The starting design was an antibody Fv set against the β-strands of a bacterial fluoroacetyl-CoA thioesterase.

Target: MLEKGLTCQSRTVVAADNTAAEMGSGDLPVFATPAMVALMENAAMRAVAAALPAGSTTVGAEMNVTHIKPSGAGAEITATAVLAEVEGRKLTFNVGARDAEGMIGEGVHIRYIVDREKFMSKVK

Starting design: VH: EVKLVESGGGLVQPGGSLRLSCATSGFTLSNSFMAWVRQPPGKALEWLAFIYPDDDRPTTDYSASVKGRFTISRDNSQSILYLQMNTLRAEDSATYYCARQENLFTGFAYWGQGTLVTVSA VL: QVLMTQTPLSLPVSLGDQASISCRSSQSINARLLLNRLEWYLQKPGQSPKLLIYKVSDRASGVPDRFSGSGSGTDFTLKISRVEAEDLGVYYCFQSIFAPRTFGGGTKLEIK

Predicted starting complex, target first:
């Protein structure tokens, strides 16, 4: 059932492939902000997936976050998303991310429910 | 209506073990952020443990004073939060509260009444 | 571990007074970015704690507007504009930015 409070966590470990230096979003070997954003989106997508009608999915539209603490290689990152509002097809999530020392980022993420086939038919 | 009811407190000898329960109702425990907080008689509140909403391996955090000795867990089918307390010491004597955080960024808006643990020879 | 220091330890007031309670953290990861995760709780005699303020300044449901929170970085304040008898008890600040999460030592609000 699609309702406020649906939640999920997604996890990763900081390694070469998700550092700012490797992804090109900075030049330091720390967890990249875009990697944190991708992990938060994944948590939000998964939080509601089982509650959607067959043939539907969600697509990301907005991500408004801060990345407030660096994390080095080997750190375990956990992103959490919680569904905060449902307004028709528009879903608003509170998102956060942490490492072993505490919070590293937080914000708000917007996703829209779409029909898979209909959405993909308009892409080309 | 959200309810939290702690139980399982009592008298225990140093070095002993005790499992506290927090019976929950009025919300889905598996989607909830939960904590244990204690208060020795006449002293300040001390946060002990926190558990994130369930997935394969929910994230947990512990205070330095209990890490390695206490374990927070839950049984979502019975709607019970647990605190397993091992290797108890006299300084663990306190009233123990369970508490619920409703959302990622909110505080503990819901608390149980507390259960008393006394560690004494 | 982050130490949360509350002052004063005891605050005697007359009913109707304005009261101000300070909470100071031992560290800030980034004072300009870290404004969102400071809470205030009231514990009345014989009762469980009650959430008053979260996210530094947001009042919890049912909390009167005579309570206000403010602050940033390492320094945070709870103000009560007109103290009522039901406000008496021990006030605690709480941070959840750093692991482990920590309470302050408490400030007892009591009648002169």
């Amino acid at each position: 059932m699609l309702e406020k409070g649906l939640t999920c966590q997604s996890r990763t470990v900081v390694a070469a492939d998700n550092t700012a230096a490797e992804m090109g979003s900075g030049d330091l070997p720390v967890f990249a902000t875009p990697a944190m954003v991708a992990l938060m989106e994944n948590a939000a997508m998964r939080a509601v997936a089982a509650a959607l009608p067959a043939g539907s999915t969600t697509v990301g539209a907005e991500m408004n976050v801060t990345h407030i603490k660096p994390s080095g290689a080997g750190a375990e990152i956990t992103a959490t998303a919680v569904l905060a509002e449902v307004e028709g097809r528009k879903l608003t999530f509170n998102v956060g991310a942490r490492d072993a020392e505490g919070m590293i980022g937080e914000g708000v993420h917007i996703r829209y429910i779409v029909d898979r086939e209909k959405f993909m038919s308009k892409v080309k | 209506e959200v309810k939290l009811v702690e139980s399982g407190g009592g008298l225990v000898q140093p070095g002993g073990s005790l499992r506290l329960s927090c019976a929950t109702s009025g919300f889905t425990l598996s989607n909830s952020f939960m904590a244990w907080v204690r208060q020795p008689p006449g002293k300040a509140l001390e946060w002990l443990a926190f558990i994130y909403p369930d997935d394969d391996r929910p994230t947990t955090d512990y205070s330095a004073s209990v890490k390695g000795r206490f374990t927070i867990s839950r049984d979502n089918s019975q709607s019970i939060l647990y605190l397993q307390m091992n290797t108890l010491r006299a300084e663990d004597s306190a009233t123990y509260y369970c508490a619920r955080q409703e959302n990622l960024f909110t505080g503990f808006a819901y608390w149980g009444q507390g259960t008393l643990v006394t560690v004494s020879a | 571990q982050v130490l949360m220091t509350q002052t004063p330890l005891s605050l005697p007031v007359s009913l109707g007074d304005q009261a101000s309670i300070s909470c100071r953290s031992s560290q800030s990861i980034n004072a300009r970015l870290l404004l969102n995760r400071l809470e205030w709780y009231l514990q009345k005699p014989g009762q469980s704690p009650k959430l008053l303020i979260y996210k530094v300044s947001d009042r919890a449901s049912g909390v009167p507007d005579r309570f206000s929170g403010s602050g940033s970085g390492t320094d945070f304040t709870l103000k009560i504009s007109r103290v009522e008898a039901e406000d008496l008890g021990v006030y605690y600040c709480f941070q959840s930015i750093f692991a482990p999460r920590t309470f302050g030592g408490g400030t007892k609000l009591e009648i002169k």

Binder residues are labelled heavy or light and numbered sequentially along each chain; all others are the target's. Heavy CDR-H3 covered Thr80, Val82 and Asn94, CDR-H2 faced Gln9, Arg11 and Arg98, and the light chain met Ile68, Glu101, Met103 and Glu106. This design was the first template. All structures and binding outcomes were computed, not measured.

## Variant 1

Heavy Phe105 to Val with light Ile97 to Leu rendered predicted binding far weaker. The phenylalanine had rested against Asn94 and Glu106, and the isoleucine had shared a backbone hydrogen bond with Met103. No reliable pose emerged, but leucine can offer the same backbone bond, making the lost ring the likelier cause.

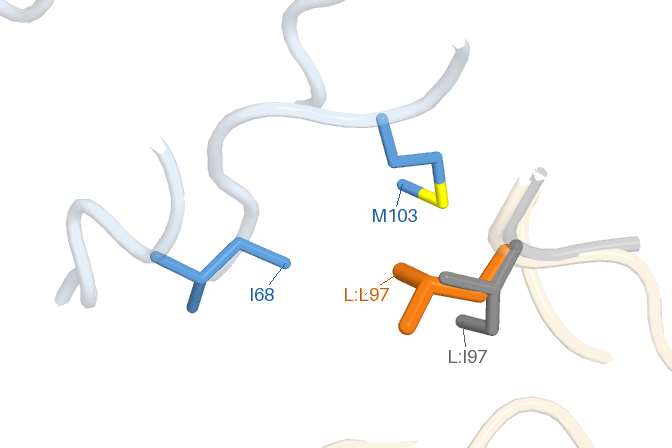
Light Ile97 to Leu near target Ile68 and Met103, with the old side chain gray, the new orange and target residues blue. Dashes in these pictures mark polar contacts in a single prediction; the discussion ignores those that don't recur across predictions.

## Variant 2

With heavy Phe108 to Leu and light Leu33 to Asn, binding was expected to increase. Heavy position 108 made no lasting contact either way, and the polar asparagine gave up leucine's contact with Ile68, so the contacts did not explain the gain. Both substitutions entered the template.

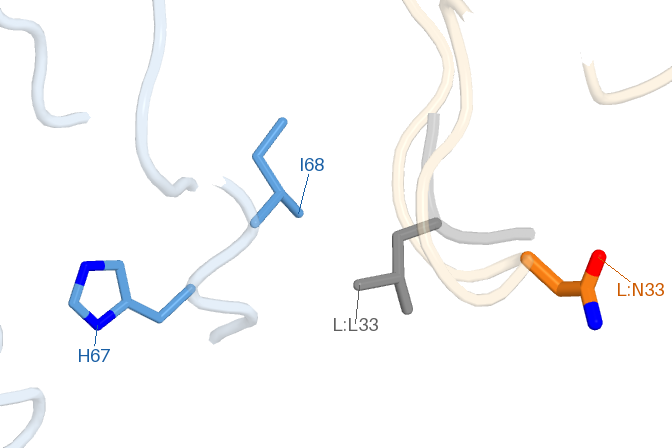
Light Leu33 to Asn near target His67 and Ile68.

## Variant 3

Heavy Tyr52 to Leu with heavy Leu104 to Gly left modelled binding far looser. The tyrosine had lain against Gln9 and hydrogen-bonded to Arg98, while heavy Leu104 had covered Thr80, Val82, Asn94 and Val95. Removing both a hydroxyl-bearing ring and a hydrophobic anchor may explain why the variant could not be placed with confidence.

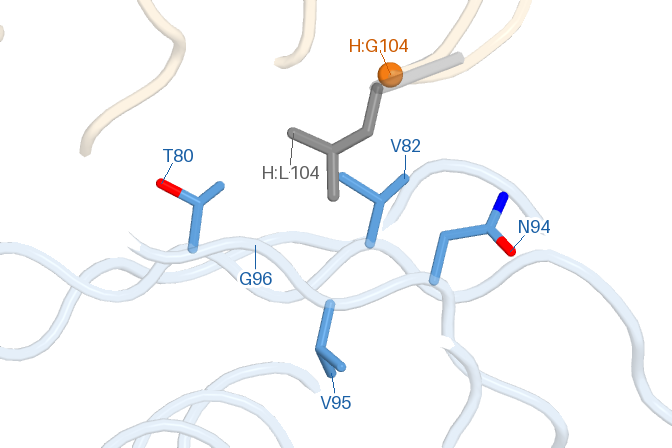
Heavy Leu104 to Gly, laid onto the template's pose, near target Thr80, Val82, Asn94 and Val95.

## Variant 4

Heavy Pro53 to Phe with heavy Leu104 to Glu lowered predicted affinity. The phenylalanine lost proline's contact with Thr7 and only grazed Gln9. The glutamate formed a salt bridge with Arg98 but abandoned Val82, Asn94 and Val95, and heavy Phe33 lost Thr80 and Val82. The new charge pair apparently could not repay the lost packing.

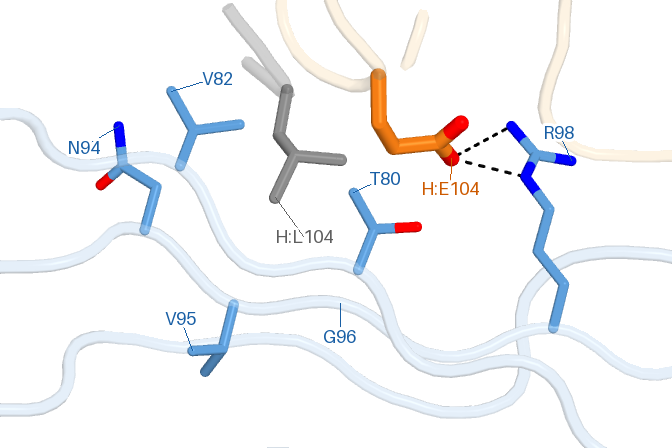
Heavy Leu104 to Glu near target Thr80, Val82 and Arg98.

## Variant 5

With heavy Asn31 to Ser and heavy Pro58 to Gln, binding was expected to decrease. The shorter serine scarcely reached Thr7, and the glutamine lost proline's faint contacts with Gln9 and Arg11. Heavy Arg57 also lost its backbone hydrogen bond to Arg11, suggesting that proline had helped shape the loop.

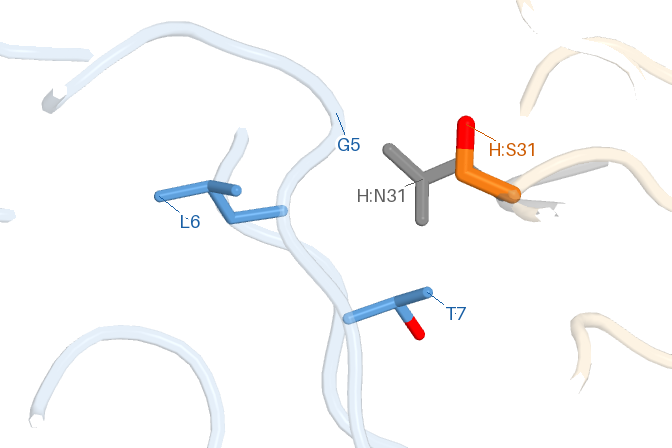
Heavy Asn31 to Ser near target Gly5, Leu6 and Thr7.

## Variant 6

Heavy Thr59 to Gly with light Phe98 to Met left modelled binding less tight. Glycine could not replace threonine's hydrogen bond to Arg11 or its packing against Arg98, and the salt bridge from heavy Asp61 to Arg98 disappeared. Light position 98 only brushed Glu101 either way, so the glycine seemed more likely responsible.

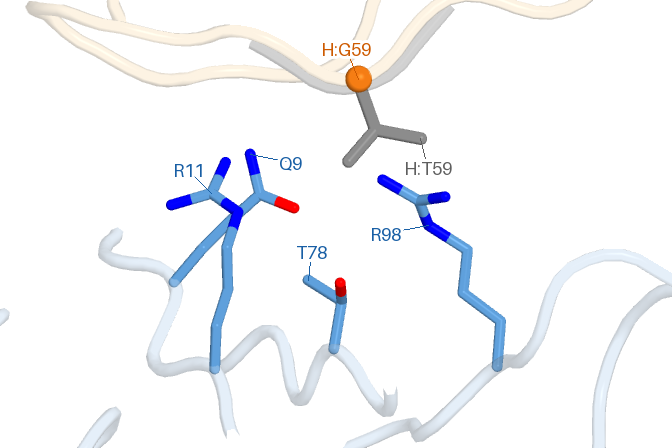
Heavy Thr59 to Gly near target Arg11 and Arg98.

## Variant 7

Heavy Arg57 to Gln with light Ile97 to Ser rendered predicted binding much weaker. The original residues had bonded through their backbones to Arg11 and Met103, respectively. Side chains can help position such bonds, but without a dependable pose the cause remained unclear.

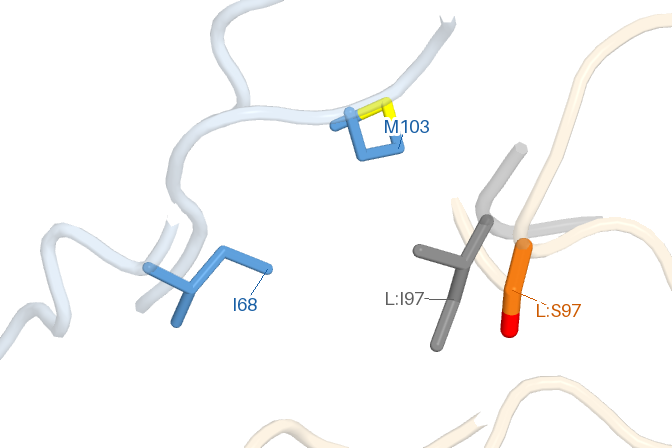
Light Ile97 to Ser near target Ile68 and Met103.

## Variant 8

With heavy Tyr52 to Met and heavy Phe105 to Ile, binding was expected to fall sharply. One ring had met Gln9 and Arg98, the other Asn94, Glu106 and Gly107. The new pose was uncertain, but aliphatic side chains may have been poor replacements for flat rings against these strands.

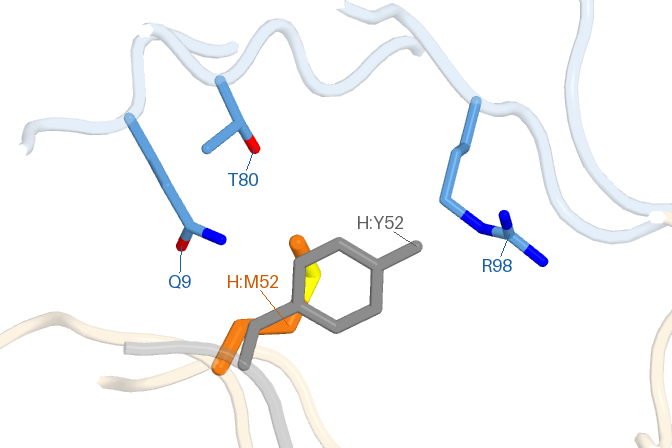
Heavy Tyr52 to Met near target Gln9, Thr80 and Arg98.

## Variant 9

Heavy Asn103 to Trp with light Ala31 to Pro left modelled binding far looser, with no trustworthy pose. The asparagine had touched Val82 and hydrogen-bonded to Asn94, where tryptophan may have been too bulky. The alanine had made no lasting contact, though proline could have distorted its loop.

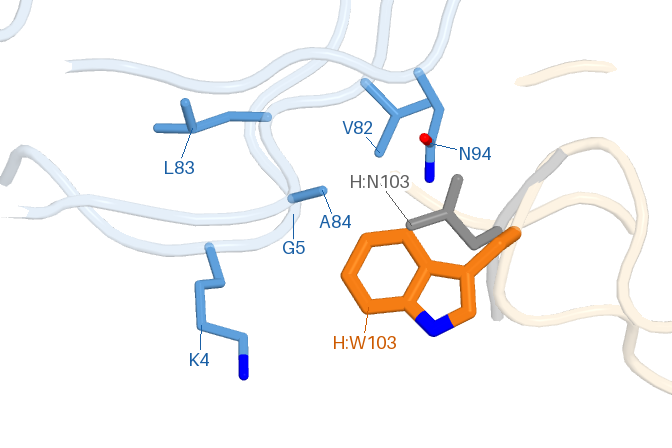
Heavy Asn103 to Trp near target Val82, Ala84 and Asn94.

## Variant 10

Heavy Pro53 to Ala with light Leu35 to Trp greatly lowered predicted affinity. The proline had met Thr7, and the leucine had nestled among Ile68, Met103 and Glu106. A looser heavy loop or crowding by tryptophan was plausible, but the pose was too uncertain to tell.

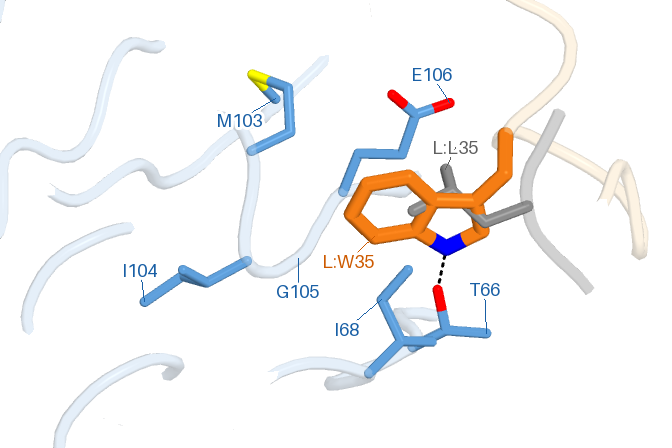
Light Leu35 to Trp near target Ile68, Met103 and Glu106.

## Variant 11

With heavy Tyr52 to Lys and light Leu34 to Phe, binding was expected to drop steeply. No pose was convincing, but lysine would bring a positive charge toward Arg98, tyrosine's former hydrogen-bond partner, while phenylalanine would add bulk where leucine had touched Thr66.

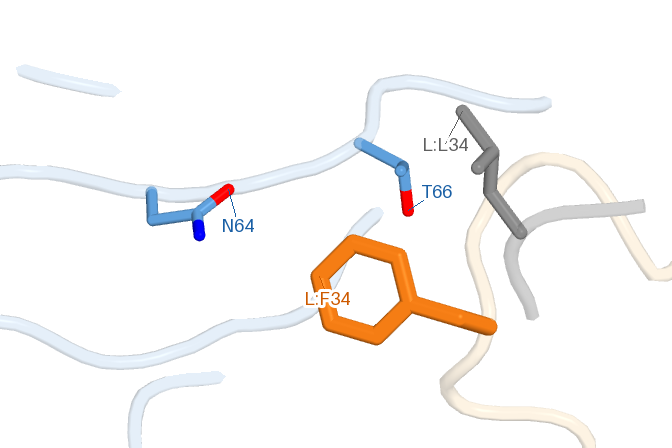
Light Leu34 to Phe, laid onto the template's pose, near target Asn64 and Thr66.

## Variant 12

Light Asp58 to Asn with light Pro100 to Thr left modelled binding tighter. Neither position, in CDR-L2 and CDR-L3 respectively, held a lasting contact before or after, and light Leu35 withdrew from Ile68 and Met103. The contacts did not explain the gain, which may have reflected altered charge or loop flexibility. Both substitutions joined the template.

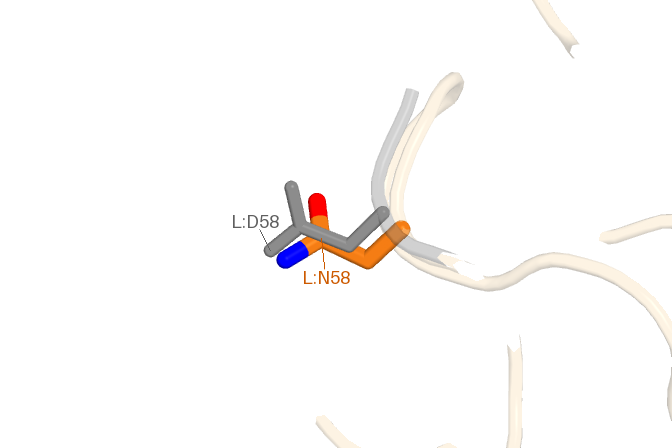
Light Asp58 to Asn, with no target residue close enough to draw.

## Variant 13

Heavy Tyr52 to Lys with light Arg32 to Ser rendered predicted binding far weaker. Lysine replaced the hydrogen bond to Arg98 with a presumably repulsive like charge, and serine lost arginine's contact with Ile68. The binder shifted, shedding contacts with Thr7 and Val82.

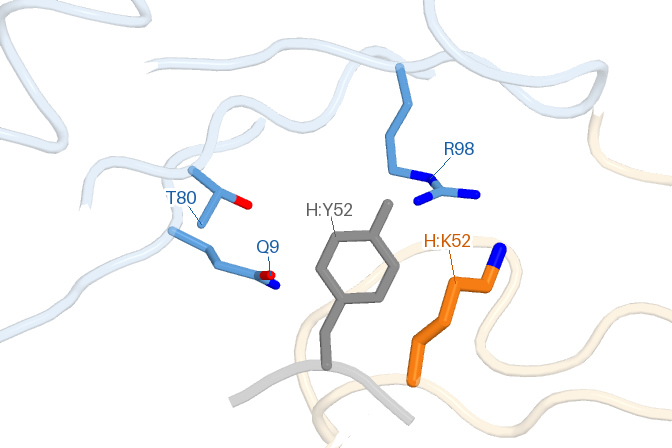
Heavy Tyr52 to Lys near target Gln9, Thr80 and Arg98.

## Variant 14

With heavy Leu104 to Ala and light Arg32 to Lys, binding was expected to decrease greatly, and no reliable pose remained. Alanine was probably too short to cover the patch around Val82 as leucine had. Lysine preserved arginine's charge, though not necessarily its contact with Ile68.

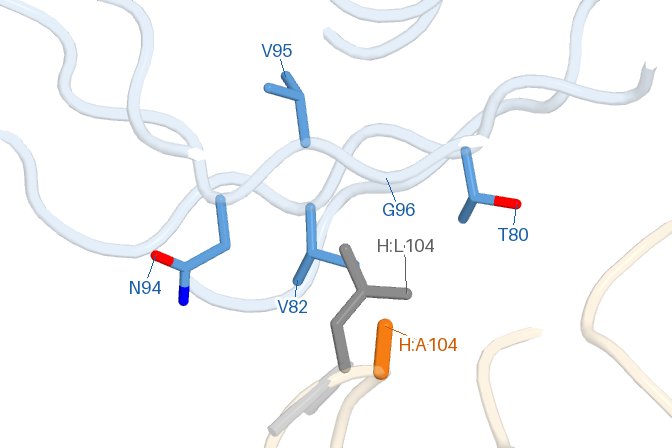
Heavy Leu104 to Ala near target Thr80, Val82, Asn94 and Val95.

## Variant 15

Heavy Tyr52 to Met with light Leu35 to Ile left modelled binding less tight. Methionine still lay against Gln9 and Arg98 but lacked the hydrogen bond, and the salt bridge to Arg11 passed from heavy Asp55 to heavy Asp54. Light position 35 made no lasting contact either way, suggesting that tyrosine supplied more than bulk.

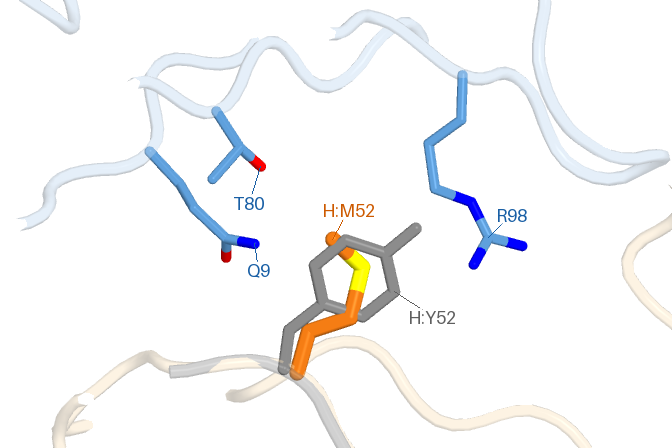
Heavy Tyr52 to Met beside target Gln9, Thr80 and Arg98.

## Variant 16

Heavy Thr59 to Ile with heavy Leu104 to Phe lowered predicted affinity. Isoleucine met Thr78 and Arg98 but lost threonine's hydrogen bond to Arg11. Phenylalanine kept Thr80 but traded Val82, Asn94 and Val95 for Met103, suggesting that shape mattered here as well as hydrophobicity.

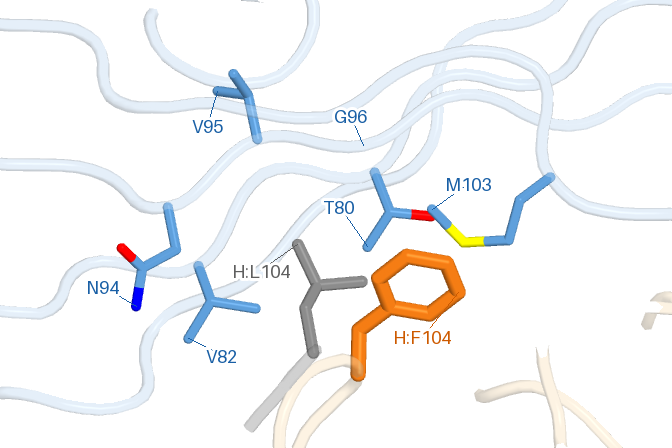
Heavy Leu104 to Phe near target Thr80, Val82 and Met103.

## Variant 17

With light Ile97 to Leu and light Phe98 to Ile, binding was expected to stay about level with the template, which was retained. Leucine preserved the backbone bond and packing with Met103, while light position 98 still only skimmed Glu101 and Gly102. This tolerance pointed to heavy Phe105 to Val as the likelier problem in variant 1.

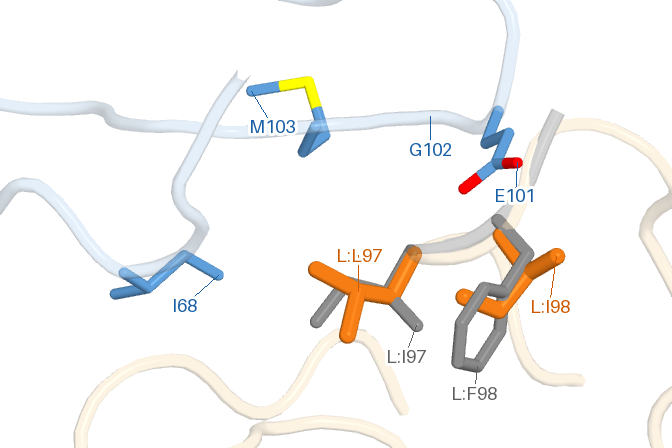
Light Ile97 to Leu and light Phe98 to Ile near target Glu101, Gly102 and Met103.

## The resulting design

Variant 12 was the best design, with predicted binding far stronger than at the start. It carried heavy Phe108 to Leu, light Leu33 to Asn, light Asp58 to Asn and light Pro100 to Thr.

Final design: VH: EVKLVESGGGLVQPGGSLRLSCATSGFTLSNSFMAWVRQPPGKALEWLAFIYPDDDRPTTDYSASVKGRFTISRDNSQSILYLQMNTLRAEDSATYYCARQENLFTGLAYWGQGTLVTVSA VL: QVLMTQTPLSLPVSLGDQASISCRSSQSINARNLLNRLEWYLQKPGQSPKLLIYKVSNRASGVPDRFSGSGSGTDFTLKISRVEAEDLGVYYCFQSIFATRTFGGGTKLEIK

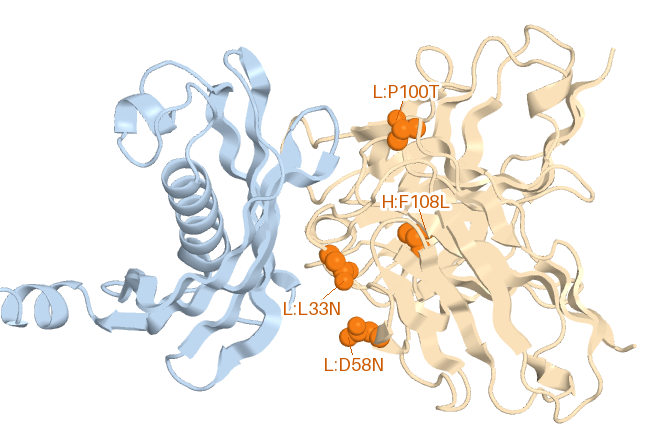
The final complex, with the target pale blue, the binder pale orange and side chains that differ from the start as orange spheres.

Because substitutions came in pairs, individual roles remained inferences. The predictions favored a CDR-H3 with a medium-sized hydrophobic residue, heavy Leu104, over Thr80 and Val82, flanked by compact, polar heavy Asn103 and aromatic heavy Phe105. Facing Arg11 and Arg98, they favored the hydroxyl-bearing heavy Tyr52 and heavy Thr59, supported by acidic heavy Asp55 and heavy Asp61. Light Arg37 paired with Glu106, and light position 97 held Met103 with either isoleucine or leucine.

The predictions disfavored positive charge at heavy position 52, small, charged or aromatic residues at heavy position 104, and variants that removed either CDR-H2 proline. Their gains came from changes at or beyond the edge of the interface, with this core preserved.